Engineer: A phenylalanine lies at the heart of a mostly helical site on the bacterial protein YdfA, our target. Its sequence is: MDEERVFSLSYEQLTRFAERRIRECNLDSQGAIYLCESAKAGAVLIFWHELAINGYASMNAIKRQELIDADFQRLRKLIWPEDDR

The starting minibinder, 68 residues long, is: LLEEAKRIIRREVKNPELRAVGIEKVEAASDLAEEIIEEAGDEVTEEFVMEKLEEFFERVVVFVILND

Predicted complex (target, then binder):
Amino acid sequence: MDEERVFSLSYEQLTRFAERRIRECNLDSQGAIYLCESAKAGAVLIFWHELAINGYASMNAIKRQELIDADFQRLRKLIWPEDDR
Amino acid sequence: LLEEAKRIIRREVKNPELRAVGIEKVEAASDLAEEIIEEAGDEVTEEFVMEKLEEFFERVVVFVILND
């Protein structure tokens, strides 16, 4: 896979897919169910992040980094809203 | 790819919570990957996503084995 090839899904569509899956997780659950649901949401977040970093190399690097960092923090707070876990 | 990762996790990880966490992680990433490939409908996109998915699976498997 060449670095020259742009990932054909737009960044906005990719991020929308990841966010929807995170929001569909049952994060209002407790105990073992919560452990599994938060692990699911966390996996979506981390995998999304890897795709975003590597999939849009042709974008302006500064704008890309700022945009991805902002969305990463926003989505992470959907899973772990700064409470102790 | 997914079924192999799940088989390794089920066989090698004895802690049931950690095993469940590992299974959930690989399934969630696979589900996102499938949606991306389906929506993009592009051979280059499928190749890229599957490469990253394999790398992600390896990291999850190593993580759960090391923390078992």

How do they fit together?

Analyst: All the structures and binding outcomes here come from computation, and none from measurement. That phenylalanine, the target's F47, is surrounded by A29, L32 and A33 from the binder's second helix and L53 and F56 from its third. The target's F7 gathers another nonpolar cluster, while binder E35 and R59 form salt bridges.

Engineer: Gain, loss or no change from the binder mutations I36V, V44G, T45S and K52Q?

Analyst: A predicted gain. In helix 2, V36 keeps the target's F7 and L9 but gives up L14. In helix 3, G44 grazes target V6, and S45 adds a backbone hydrogen bond to it while preserving those to target S8. Q52 still lies against target L51 and N54, and now hydrogen-bonds to N54. The new bonds may outweigh the lost packing, including that of binder R59 on target E50, though no single mutation can be credited. This variant becomes the current lead.

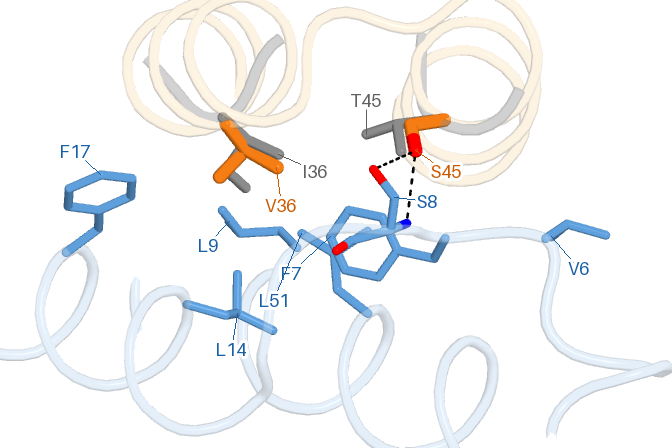
I36V and T45S near target V6, F7, S8 and L9, with old side chains gray, new ones orange and target residues blue. Only one of the repeated predictions is pictured each time, with dashes for its possible hydrogen bonds; the text counts only contacts that most of the models share.

Engineer: Explain what L32V, A40P, F56W and R59M do to binding.

Analyst: They severely impair predicted binding, leaving no reliable placement. In the current lead, L32 nestles among target F17, A18, R21, F47 and W48, F56 covers target A43, I46 and F47, and R59 pairs with target E50. Resizing the first two and removing the charge could each hurt, as could proline in helix 2.

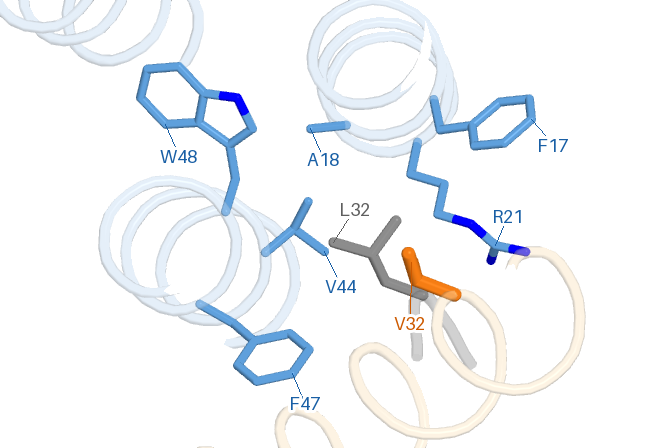
L32V overlaid on the earlier pose, among target F17, R21, F47 and W48.

Engineer: Do A28D, E39Y, S45M and Q52T cost us anything?

Analyst: Yes, a great deal of predicted binding. No trustworthy complex emerges, so only the old contacts offer clues. E39, S45 and Q52 hydrogen-bond to target Q13, S8 and N54, respectively. Methionine lacks serine's hydroxyl, and threonine may be too short to replace glutamine.

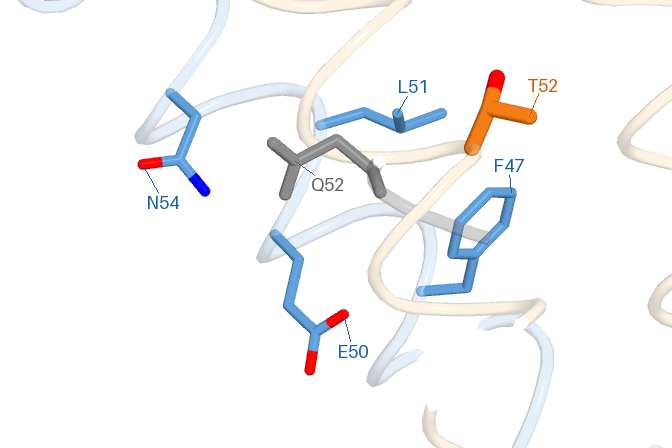
Q52T superimposed on the earlier pose, beside target L51 and N54.

Engineer: Predict which way G22T and E24A shift affinity.

Analyst: Neither way; predicted affinity is about unchanged. Binder position 22 makes no lasting contact with either side chain. A24, also in helix 2, trades target C36 for K40. Elsewhere, binder E35 gains packing on target R21, while binder V21 leaves target A39. The exchanges seem to balance, and neither mutation is kept.

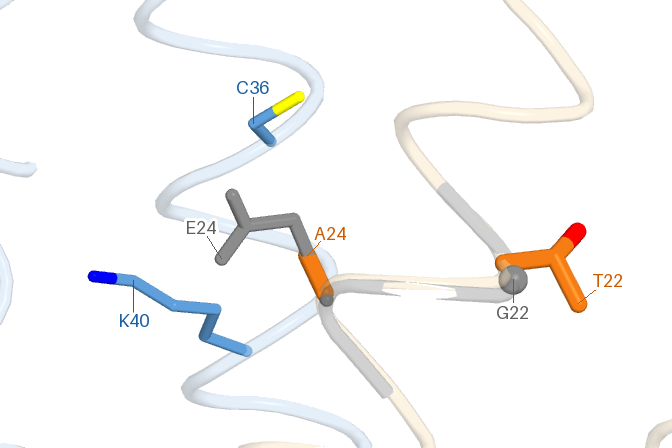
E24A and G22T, with target C36 and K40.

Engineer: If we swap in A20G, V21N, A29K and R59P, does the binder hold on any differently?

Analyst: Yes, its modelled hold is far worse, with no dependable binding position. V21N makes a nonpolar contact with target L35 and A39 polar, and A29K puts a long, charged chain where alanine meets target F47. R59P removes the salt bridge to target E50. Glycine and proline also tend to destabilize helices, so several causes are plausible.

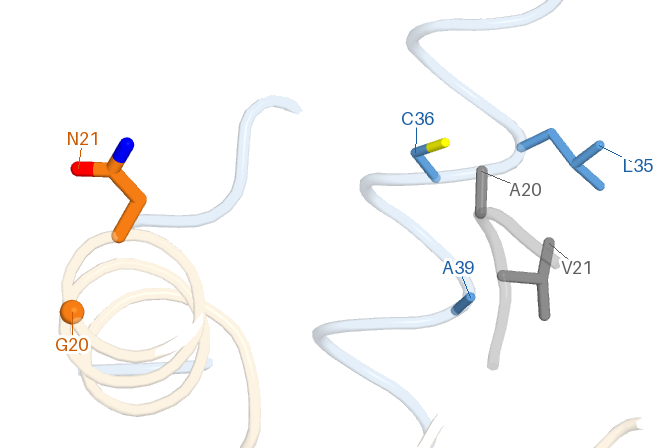
V21N and A20G mapped onto the earlier pose, near target L35, C36 and A39.

Engineer: Weaker or stronger: the binder with L32A and V36F?

Analyst: Much weaker in the prediction, and its placement is uncertain. Alanine probably leaves leucine's space between target F17 and F47 underfilled, while phenylalanine may crowd the spot where valine meets target F7 and L9. Either could account for the loss.

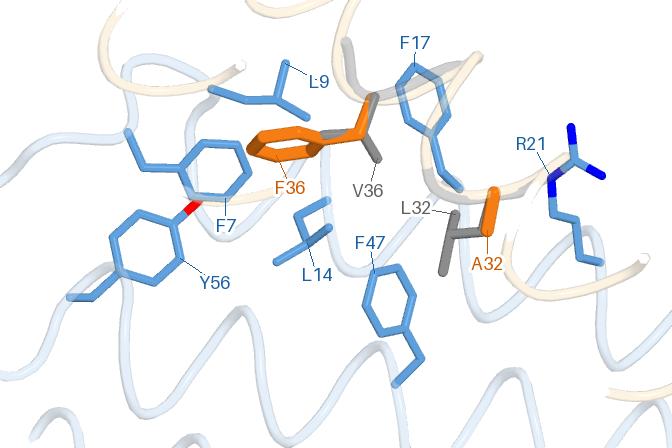
L32A and V36F on the earlier pose, with target F7, L9, F17 and F47.

Engineer: Gain, loss or no change from A33V and E39M?

Analyst: A large predicted loss, without a convincing complex. A33 sits against target F47, where a branched valine may not fit. Methionine could plausibly mimic E39's packing on target L9 and F17, but is a poor substitute in its hydrogen bond to target Q13.

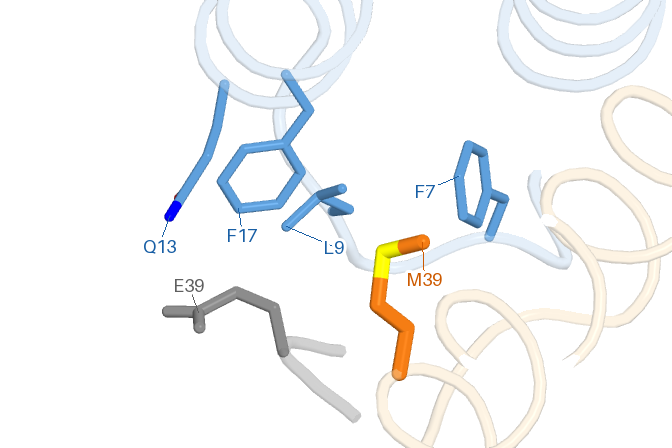
E39M overlaid on the earlier pose, beside target L9, Q13 and F17.

Engineer: Explain the effect of A28H, F48L, Q52K and E58Y.

Analyst: They sharply impair computed binding, and the bound arrangement is unresolved. F48 spans target F7, L51, N54 and G55, a surface leucine may not cover. Q52K undoes the glutamine that bonds to N54, and A28H adds bulk against target K40. E58 has no regular contact to lose. Lysine at 52 is tolerated in the starting design, so it seems unlikely to be the whole cause.

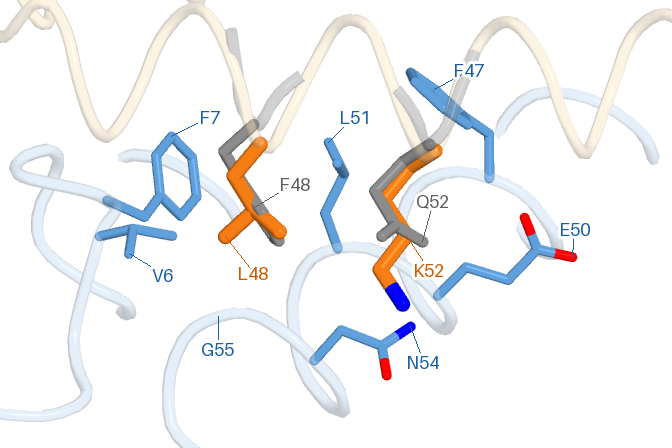
F48L and Q52K placed on the earlier pose, near target F7, L51, N54 and G55.

Engineer: Do E24A and K25I cost us any binding?

Analyst: No cost; predicted binding holds. A24 again moves from target C36 to K40. I25 touches target A39 and A43 just as lysine does, suggesting that this contact relies on the carbon chain more than the charge. Binder Q52 picks up target F47, and binder V21 loses target A39. The current lead stays.

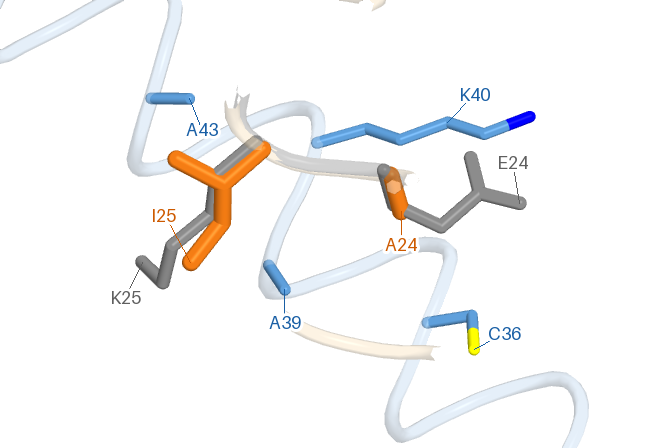
K25I and E24A, facing target C36, A39, K40 and A43.

Engineer: In which direction do E35M, V36S, E39Y and V49A move affinity?

Analyst: Steeply downward, by prediction, with no credible docked structure. E35M removes the salt bridges to target R20 and R21. V36S and V49A both strip nonpolar surface from around target F7, and E39Y puts a bulky ring near target Q13 and F17. Charge pairing and packing probably suffer together.

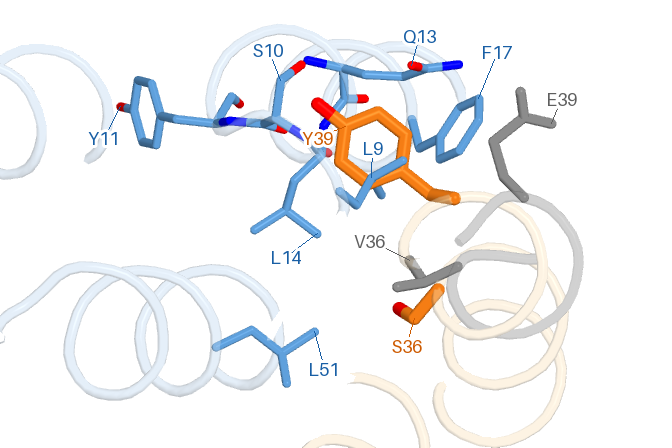
V36S and E39Y superimposed on the earlier pose, with target L9, Q13 and F17.

Engineer: With E24D, A28F, D31P and V49Y swapped in, does the hold change?

Analyst: Yes, it is predicted to weaken greatly, and no clear pose remains. A28 and V49 are compact residues against target K40 and F7, respectively, so aromatic rings may collide there. D31 only brushes target R21, but proline could distort helix 2 right beside the binder's L32.

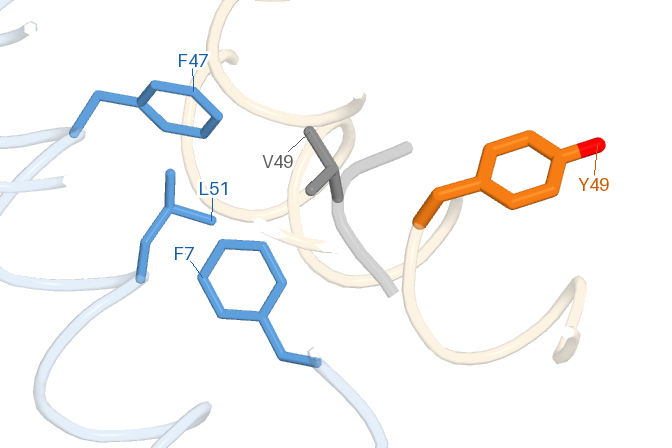
V49Y on the earlier pose, among target F7, F47 and L51.

Engineer: Weaker or stronger with A28P, A29P, E39K and F48Y?

Analyst: Far weaker as modelled, with no settled orientation. Consecutive prolines probably disrupt helix 2 where it meets target K40 and F47. E39K also reverses a charge beside target Q13, and F48Y adds a hydroxyl to the ring lying on target F7 and L51. Their effects cannot be separated.

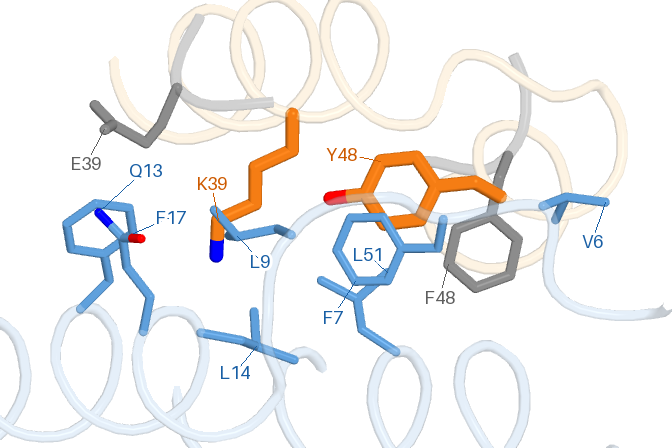
F48Y and E39K mapped onto the earlier pose, near target F7, Q13, F17 and L51.

Engineer: Gain, loss or no change from L1M and E55Q?

Analyst: A predicted gain. Neither position, at the binder's N-terminus and in helix 3, touches the target consistently before or after. Binder E35 adds packing on target R21, but that also appears with G22T and E24A without a benefit, so the contacts do not explain this result. Both mutations join the current lead.

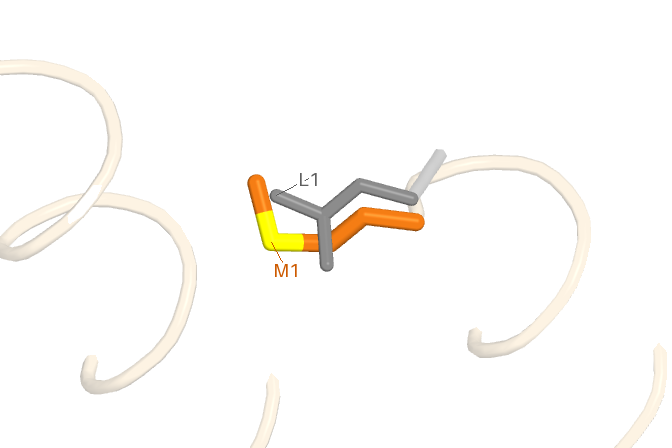
L1M, with no target residue near enough to show.

Engineer: Explain what E17L and E38R do to binding.

Analyst: They leave computed binding about the same. In helix 2, L17 keeps target L35 and adds target A32, while position 38 stays out of steady contact. Binder V21 loses target L35 and binder E39 loses target L9, perhaps offsetting the addition. Neither mutation is carried forward.

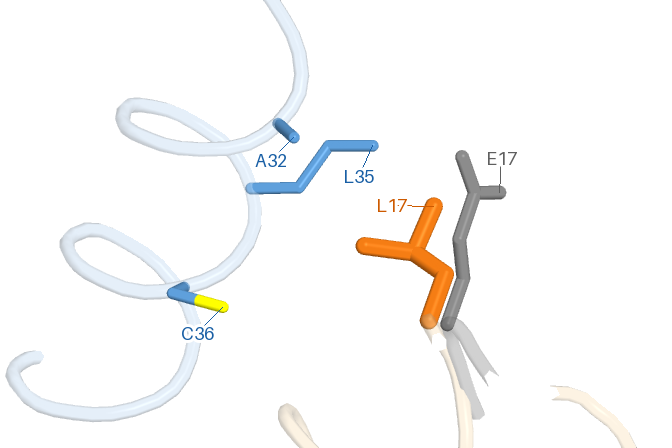
E17L beside target A32, L35 and C36.

Engineer: Do E24A and K25I cost anything now that the current lead carries M1 and Q55?

Analyst: No, expected binding again holds about level. A24 exchanges target C36 for K40, I25 retains target A39 and A43, and binder Q52 gains target F47. The pair appears tolerated in both backgrounds, but is not adopted.

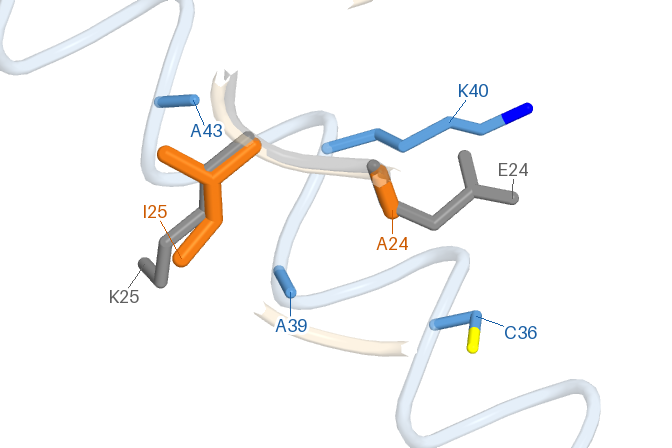
K25I and E24A, with target C36, A39, K40 and A43.

Engineer: Predict the shift in affinity from V21S, E39D, F48L and E51Q.

Analyst: Downward; predicted affinity drops a long way. S21 loses target L35 and only skims A39. L48 keeps target F7 and N54 but no longer reaches L51 or G55. D39 preserves the packing on target L9 and F17, and binder position 51 remains out of contact. Binder D31 also loses its backbone hydrogen bond to target R21, E35 its packing on that arginine, and V36 its contact with target F7. Reduced nonpolar coverage at binder positions 21 and 48 is a plausible cause, though neither is isolated.

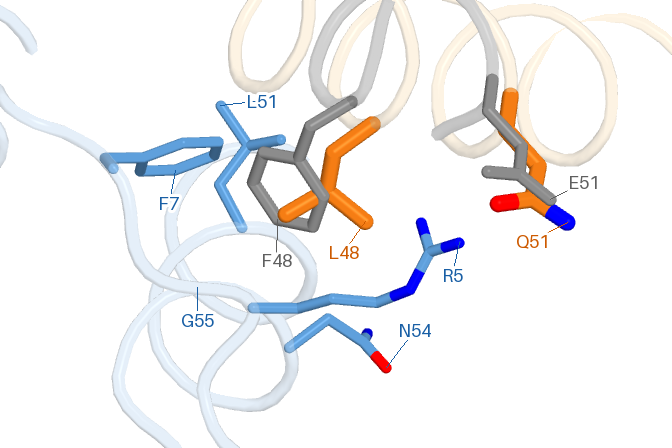
F48L and E51Q, with target F7, L51, N54 and G55.

Engineer: Which design comes out best overall?

Analyst: The current lead, carrying L1M, I36V, V44G, T45S, K52Q and E55Q. It is predicted to bind better than the start, with a confidently modelled interface. Its sequence is: MLEEAKRIIRREVKNPELRAVGIEKVEAASDLAEEVIEEAGDEGSEEFVMEQLEQFFERVVVFVILND

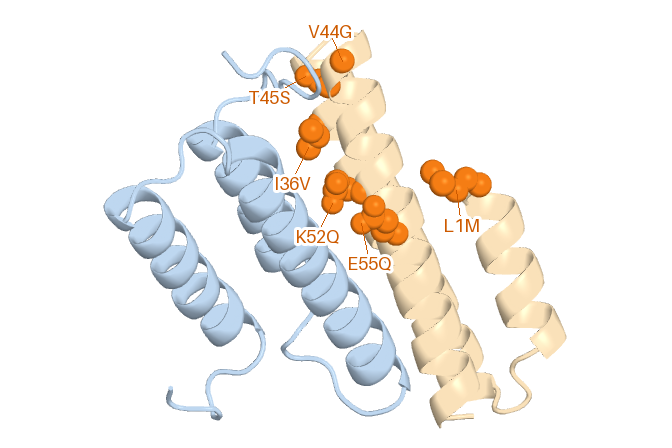
The final complex, with the target pale blue, the binder pale orange and side chains that differ from the start as orange spheres.

Engineer: So what does this target want from a binder?

Analyst: The predictions favor closely fitted nonpolar side chains around the target's phenylalanines. For target F47, that means small A29 and A33 alongside larger L32, L53 and F56, with L32 also reaching target F17. For target F7, it means compact V36 and V49 plus an aromatic F48 that extends to target L51 and G55. Binder V21 covers target L35 and A39.

Around these patches, they favor matched polar groups: acidic E35 for target R20 and R21, basic R59 for target E50, the S45 hydroxyl for target S8 and the Q52 amide for target N54. Binder positions 17, 22, 24, 25 and 38 tolerate some change.

Because the mutations come in groups, the cautions are inferences. The predictions favor keeping proline out of the contacting helices, avoiding extra bulk at binder positions 28, 29, 33 and 49, and not shrinking V21, L32 or F48. They also favor retaining E39, since every variant that replaces it fares far worse, though always with other mutations alongside.